# Fitting a minibinder to an archaeal peptidase domain

The chemical problem here is how to cover a surface that is largely hydrophobic but edged with polar groups. On this Peptidase A2 domain-containing protein from Thermoproteaceae, the site runs from a helix across a proline-rich loop to a set of strands. A binder has to bury nonpolar side chains without stranding the hydrogen-bonding groups beside them.

Target sequence: MPIVRINYAAQNTSPADALRMNGPVITIDVEPASVIWSFAQSRGIILNGAKTVPALIDTGALITAIDRSVLNQLGYPPYGTINLATAGGTVAVPIYLVKLVLFSNVPDPRARIILDNMTIASVDLSTQQYKALIGRDILRNVILIYDGVTGQITVTY

Starting binder, 76 residues: SKKAEKDLFLKFLTIAYFEINGNKELSKFKFDFSDSEKKLLKKIIKKVKKKGPKSIDDFVEEFYKLYKKLSKEFLQ

Folding the sequences together gives this model.
């Protein structure tokens, strides 16, 4: 059973304080979806490889979103748009088809979650340290444990 | 252009993949296609569904063959 686990080891703060200050940030890869890779490979088209970014687990986000600059680097276009509700109103944003890999930071080489052929909203996270928001479209399929006492995150299904 | 044609094909491929695999939430997405492009896409999706490809590679190959065959008829 796949398990993504994050222990927020910090040199100058407790793990609990690090989790509180920075939020439940995990490491992910963003890469072209398998259906896009299949076409590109069969036709000798060069696509960019995986982009490794910090992602915030966000129970307040309806849909998973990734920074525009990360998605622009993938080498293929968005395939449509979707309307997103924001604090400032509804905005139309591009959508991409991607593959996501969610990583643990603990020593377990099997501790990853792979989500292929996923629709992702392109948004502006340029001012944030994280470059992705993992929303309820992903979280509806997992058990999320936010352990604020010990400073640990567990994502499993 | 070659880039524009490739981009159109990749958008078509993505949408067709979702349609054939039963993603019924496609109505929430907006696509910027001409009437000719919409007709072409619908025809290719119908034909690929009838073939019933069993893998991503088979889907991509069948879609590409139909796109090449039919795009001249619908797109100038």
């Amino acid at each position: 059973m796949p398990i993504v686990r994050i222990n927020y080891a910090a040199q100058n703060t407790s793990p609990a304080d690090a989790l509180r200050m920075n939020g439940p940030v995990i490491t992910i890869d963003v890469e072209p979806a398998s259906v896009i890779w299949s076409f590109a490979q069969s036709r000798g088209i060069i696509l960019n490889g995986a982009k490794t970014v910090p992602a915030l687990i966000d129970t307040g986000a309806l849909i998973t979103a990734i920074d525009r600059s990360v998605l622009n680097q993938l080498g293929y276009p968005p395939y449509g748009t979707i309307n997103l509700a924001t604090a400032g109103g509804t905005v139309a944003v591009p959508i991409y088809l991607v593959k996501l890999v969610l990583f643990s930071n603990v020593p377990d080489p099997r501790a990853r979650i792979i989500l292929d052929n996923m629709t992702i909203a392109s948004v502006d996270l340029s001012t944030q340290q994280y470059k992705a928001l993992i929303g309820r479209d992903i979280l509806r399929n997992v058990i999320l444990i936010y352990d604020g006492v010990t400073g640990q995150i567990t994502v499993t299904y | 252009s070659k880039k524009a044609e490739k981009d159109l094909f990749l958008k078509f491929l993505t949408i067709a993949y979702f349609e054939i695999n039963g993603n019924k939430e496609l109505s929430k997405f907006k696509f910027d296609f001409s009437d000719s492009e919409k007709k072409l896409l619908k025809k290719i999706i119908k034909k690929v569904k009838k073939k019933g490809p069993k893998s991503i590679d088979d889907f991509v190959e069948e879609f590409y063959k139909l796109y090449k065959k039919l795009s001249k008829e619908f797109l100038q």

All structures and changes in binding described here are computed, and none is measured. Each step makes a pair of substitutions in the parent sequence, meaning the best design so far, and is compared with that parent.

## The first helix and the loop that follows it

Step 1 makes T14Y and I15F in the binder's first helix. Thr14 rests against the target's Tyr79 and Leu97, while Ile15 only grazes Tyr79. As long as this pair is included, the binder is predicted to fall far short of the parent sequence. The complex has no reliable placement, so there are no new contacts to read. I suspect there is too little room for a ring where the threonine sits.

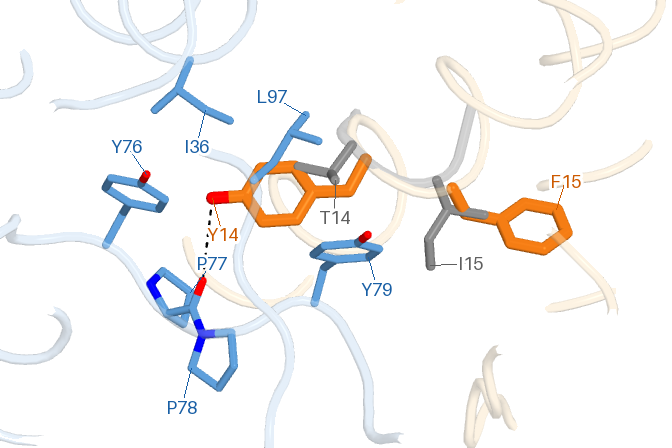
T14Y and I15F near the target's Tyr79 and Leu97, with old side chains gray, new ones orange and target residues blue. Throughout, dashed lines are the polar contacts of just the one model drawn; a bond that most other predictions lack is treated as absent in the text.

Step 2 combines K11L with K30N. The binder's Lys11 lies along the target's Pro77 and Tyr79, and its Lys30 forms a backbone-to-backbone hydrogen bond with the target's Thr81. Following these substitutions, the binder is expected to bind much more weakly. No convincing complex emerges. A branched leucine may be a poor replacement for lysine's long, flexible chain, or asparagine may alter the loop's conformation.

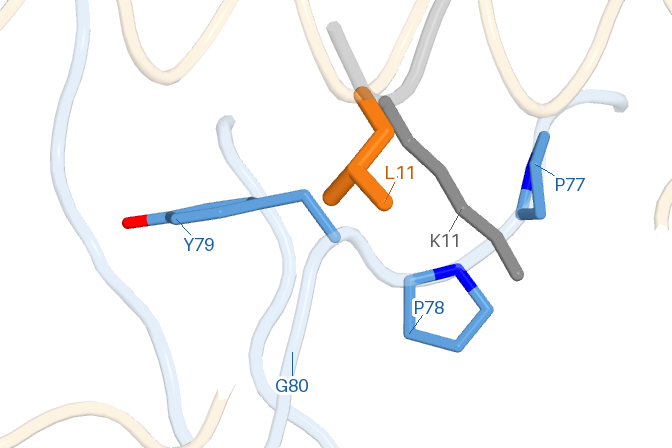
K11L beside the target's Pro77, Pro78, Tyr79 and Gly80.

Step 3 introduces F29L and Y64W. Phe29, in the binder's loop, nestles among the target's Tyr79, Ile82, Ile95 and Thr119, while Tyr64, in its third helix, meets the target's Phe39 and Arg43. The outcome is a predicted loss of binding. Trp64 keeps the tyrosine's partners, but Leu29 reaches only Ile95. The likelier cause is that leucine underfills a patch suited to a broad ring.

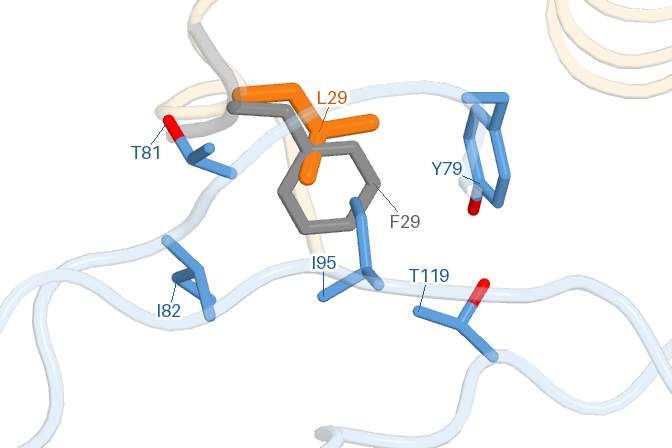
F29L among the target's Tyr79, Ile82, Ile95 and Thr119.

Step 4 makes D7N and I15A. The binder's Asp7 touches the target's Pro77, and Ile15 is at the fringe of the target's Tyr79. When introduced together, they have essentially no effect on predicted binding, and the parent stays. Asn7 still meets Pro77, Ala15 now sits against Tyr79, and gains and losses elsewhere seem to offset each other. Apparently neither the charge at position 7 nor the bulk at 15 is essential.

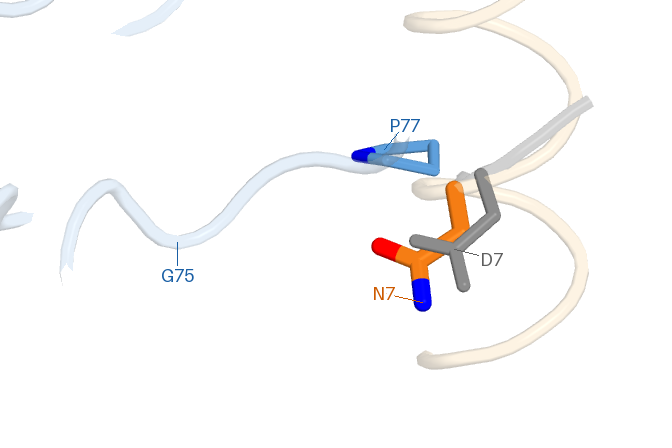
D7N next to the target's Gly75 and Pro77.

Step 5 pairs N21Q with K30S. The binder's Asn21 has no persistent contact with the target, and Lys30 supplies the backbone bond to the target's Thr81. I'd call this pair a predicted winner, and it becomes the parent sequence. Gln21 remains off the interface and Ser30 keeps the backbone bond, so the contacts do not explain the gain. Glutamine generally suits a helix better than asparagine, which might contribute.

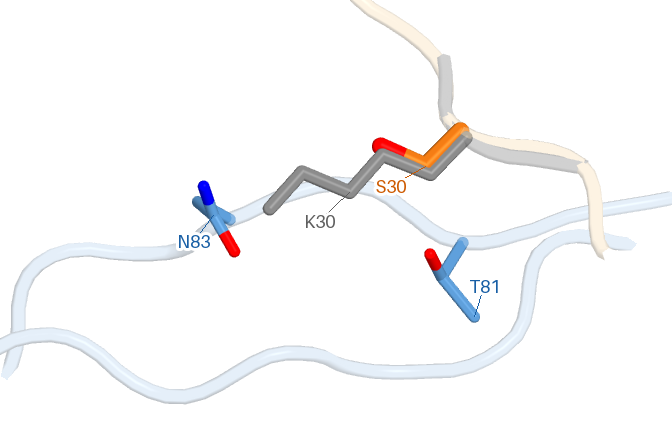
K30S near the target's Thr81 and Asn83.

## Side chains facing the target's strands

Step 6 makes T14S and F31E. The binder's Thr14 contacts the target's Tyr79 and Leu97, and its Phe31 covers the target's Tyr79 and Gly80. Computed affinity following this pair turns out lower. Ser14 retains both partners, but Glu31 makes no lasting contact. The binder also loses the bond from Ser30 to Thr81, along with the packing of Phe18 on Leu97 and Phe29 on Thr119. Trading a ring for a carboxylate probably loosens the whole loop.

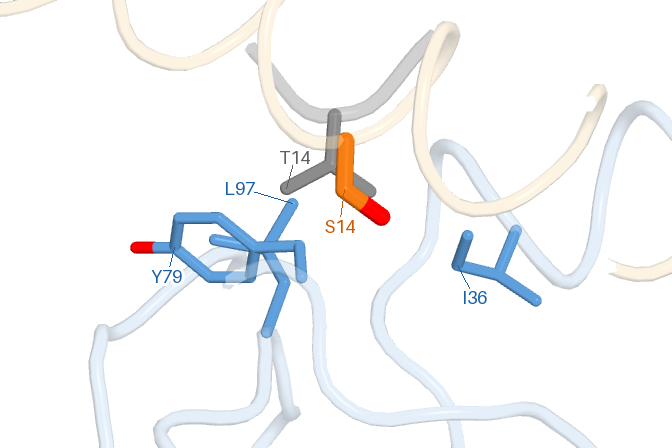
T14S with the target's Ile36, Tyr79 and Leu97.

Step 7 combines K11W and F29M. The binder's Lys11 runs past the target's Pro77 and Tyr79, and its Phe29 occupies the strand patch around Ile82 and Ile95. As long as both substitutions are present, the binder should badly underperform the parent in modelled binding. Its position on the target becomes uncertain. Tryptophan may crowd the proline loop, and methionine, though hydrophobic, lacks a flat, rigid face.

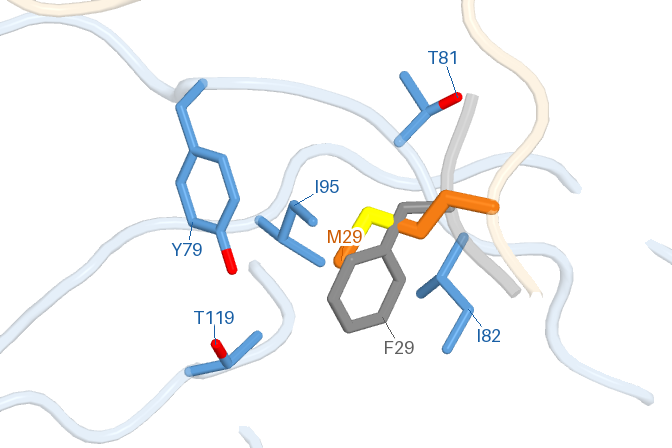
F29M, with the variant laid onto the earlier design's pose, near the target's Tyr79, Ile82, Ile95 and Thr119.

Step 8 makes L13E and F29N. The binder's Leu13 leans on Val35 and Phe39 of the target's helix, while Phe29 covers the strand patch. Following these substitutions, predicted binding is far weaker. There is no dependable bound arrangement. Both put polar groups where hydrocarbon was packed, and the cost of removing their water plausibly goes unrepaid.

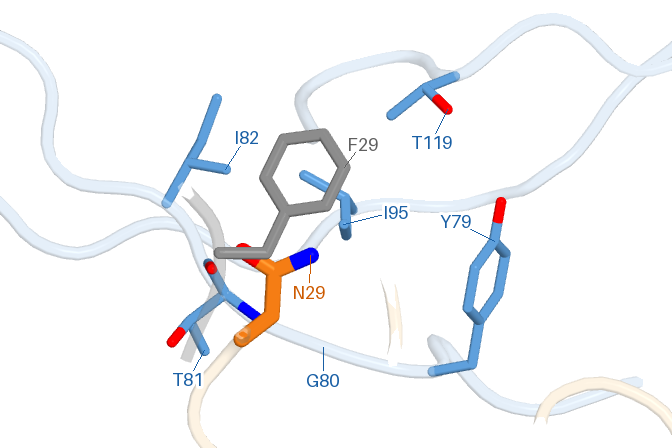
F29N facing the target's Tyr79, Ile82, Ile95 and Thr119.

## Across the target's helix, proline loop and strands

Step 9 introduces L10F and F29L. In the current parent, the binder's Leu10 touches the target's Phe39 and Pro77, and Phe29 spans Tyr79, Ile82, Ile95 and Thr119. The computed outcome is a loss of binding. Phe10 extends its reach to the target's Ile36, Ile45 and Tyr76, but Leu29 lets go of Thr119, and the binder's Val60 leaves the target's Ser38. F29L is shared with step 3, which makes it my main suspect.

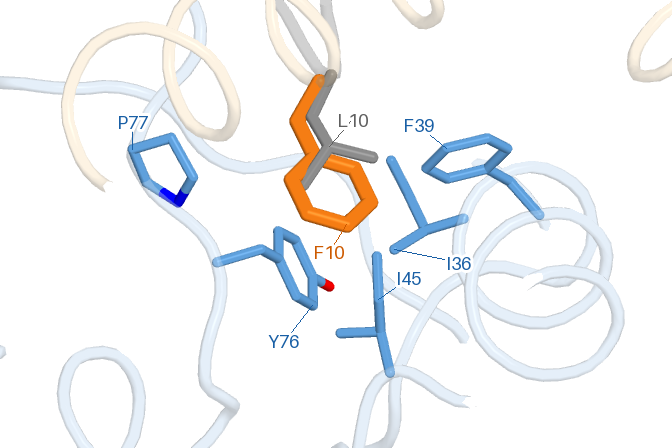
L10F among the target's Ile36, Phe39, Ile45, Tyr76 and Pro77.

Step 10 makes I15V and D57L. The binder's Ile15 just brushes the target's Tyr79, and Asp57, in its third helix, hydrogen-bonds to the target's Ser38. Introduced into this binder, the pair impairs predicted binding. Val15 stays marginal, Leu57 finds no stable partner, and the binder's Phe29 slips off Tyr79. Since position 15 tolerated alanine, the missing hydrogen bond is the more plausible cause.

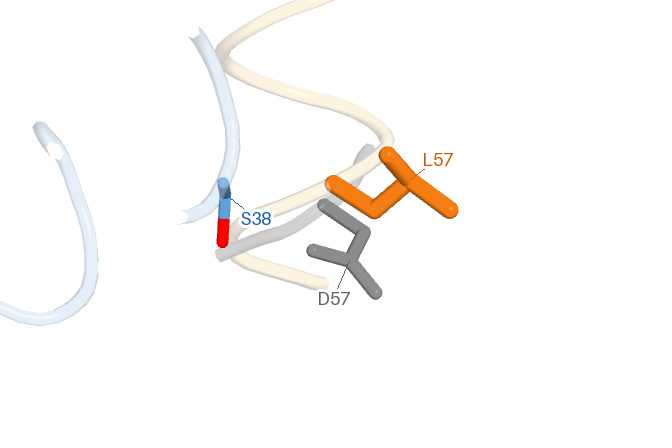
D57L opposite the target's Ser38.

Step 11 swaps the binder's loop rings with F29H and F31Y. Phe29 fills the target's strand patch, and Phe31 lies over the target's Tyr79 and Gly80. I'd call this pair a loser for predicted binding. Tyr31 keeps its partners, while His29 holds Tyr79, Ile82 and Ile95 but misses Thr119. The binder's Val60 again leaves Ser38. Aromaticity alone seems insufficient, perhaps because histidine is smaller and both new rings are more polar.

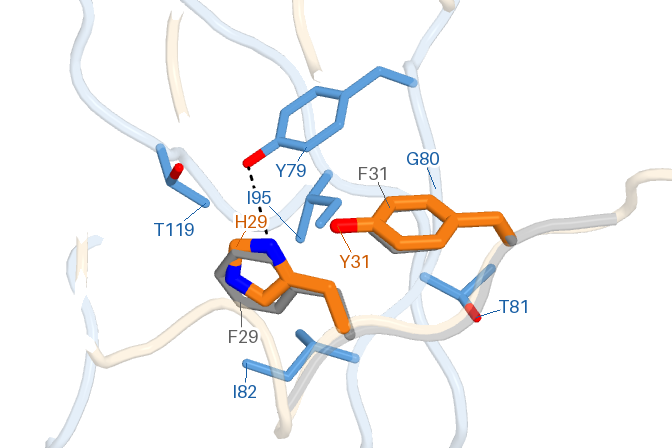
F29H and F31Y near the target's Tyr79, Gly80, Ile82, Ile95 and Thr119.

Step 12 combines F9Y and T14W. The binder's Phe9 contacts the target's Phe39, and Thr14 sits against the target's Tyr79 and Leu97. Predicted affinity following these substitutions turns out far lower. No trustworthy complex is obtained. The echo of step 1 suggests that position 14 cannot accommodate a large ring, although neither step tests that alone.

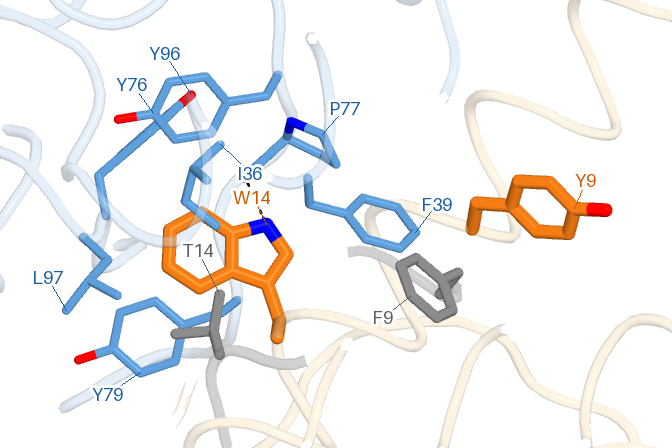
T14W and F9Y near the target's Ile36, Phe39, Tyr79 and Leu97.

Step 13 makes L10F and F18L. The binder's Leu10 lies between the target's Phe39 and Pro77, and its Phe18 rests on the target's Tyr79 and Leu97. As long as this pair is included, the binder is predicted to outbind the parent by a wide margin, so it becomes the new parent sequence. Phe10 adds the target's Ile36 and Tyr76 to leucine's partners, and Leu18 preserves the old ring's contacts with less bulk.

My reading is that Phe10 better fills the space between the target's helix and proline loop, while Leu18 may let the binder's helix settle. L10F also appeared in step 9, where F29L may have masked a benefit, but the credit here belongs to the pair.

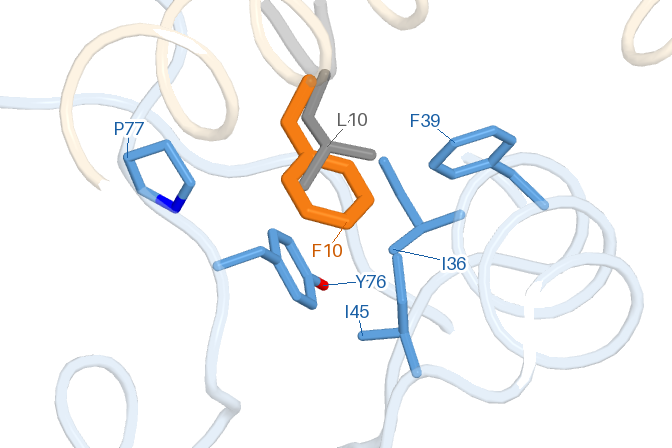
L10F surrounded by the target's Ile36, Phe39, Ile45, Tyr76 and Pro77.

## The margins of the interface

Step 14 introduces D7F and I15M. The binder's Asp7 touches the target's Pro77, and in this parent Ile15 sits against the target's Tyr79. Following these substitutions, the binder is expected to bind much more weakly. Both new residues keep those partners, and the only loss is between the binder's Phe29 and Tyr79. That hardly explains so large a drop, since the same contact disappeared harmlessly in step 4.

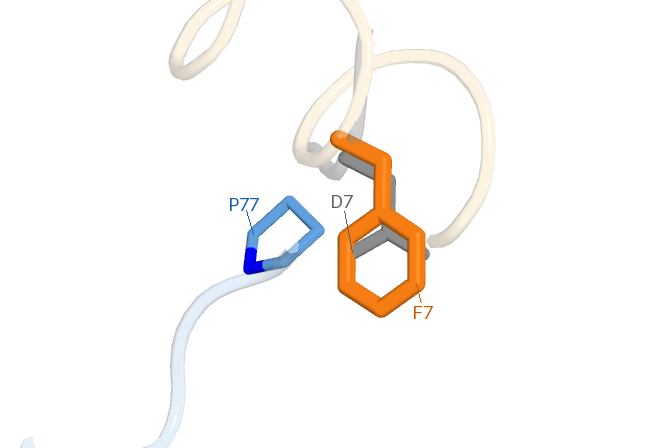
D7F beside the target's Pro77.

Step 15 makes E19A and G52E, at binder positions with no regular target contact. The outcome is no real change in predicted binding, and the parent is kept. Neither new residue engages the target, which probably accounts for the tolerance. The hydrogen bond from the binder's Tyr17 to the target's Asn117 disappears at no evident cost.

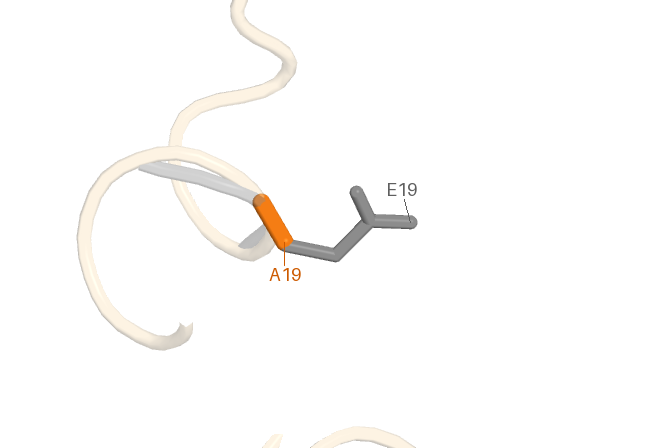
E19A, with no target residue close enough to be drawn.

Step 16 pairs K6I with K11R. The binder's Lys6 skims the target's Ile45, and its Lys11 lies along the target's Pro77 and Tyr79. When introduced, they leave modelled binding about where it was, and are not carried forward. Ile6 settles onto Ile45, while Arg11 keeps Tyr79 but loses Pro77, and the binder's Phe31 parts from the target's Gly80. These changes may simply cancel.

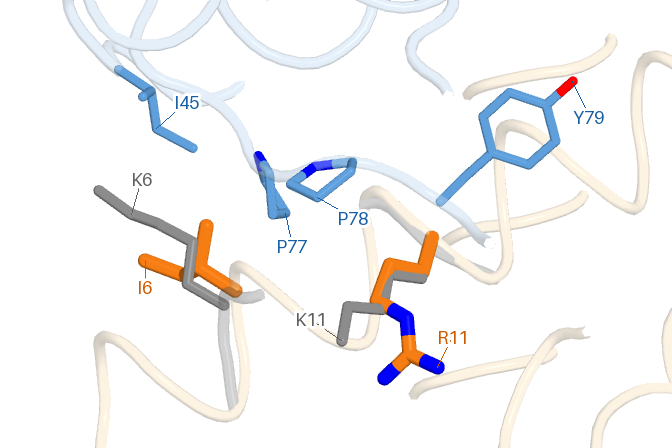
K11R and K6I near the target's Ile45, Pro77, Pro78 and Tyr79.

## What the target wants from a binder

The best design is the one from step 13, carrying L10F, F18L, N21Q and K30S. It is predicted to bind far better than the start, with a confidently modelled interface.

Final binder: SKKAEKDLFFKFLTIAYLEIQGNKELSKFSFDFSDSEKKLLKKIIKKVKKKGPKSIDDFVEEFYKLYKKLSKEFLQ

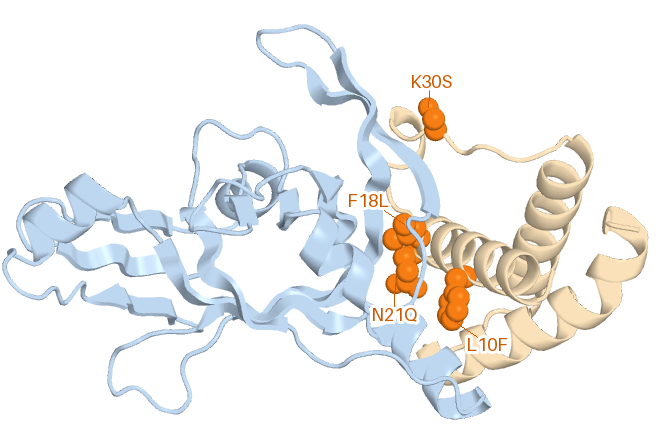
The whole final complex, with the target pale blue, the binder pale orange and side chains that differ from the start as orange spheres.

The predictions favor hydrophobic side chains matched in size to their surroundings. In the binder's first helix, that means phenylalanine at 10, bridging the target's helix and proline loop, together with leucine at 18. Position 14 appears to need something compact like threonine, and position 11 a long, basic side chain alongside the target's Tyr79. The binder's Phe9 and Leu13 cover the target's Phe39.

In the binder's loop, the predictions favor phenylalanines at 29 and 31, flanking a backbone hydrogen bond from Ser30 to the target's Thr81. Every variant that replaced Phe29 fared worse, though each carried a second substitution. In the third helix, Ile56, Phe59, Val60 and Tyr64 pack along the target's helix, and Asp57 looks worth keeping as a polar partner for the target's Ser38.

The changes to avoid, judging by these paired predictions, are large rings at binder positions 11 and 14, carboxylates at 13 and 31, and smaller or more polar residues at 29. Added hydrophobicity at marginal positions such as 6, 7 and 57 brought no predicted gain in the combinations tried.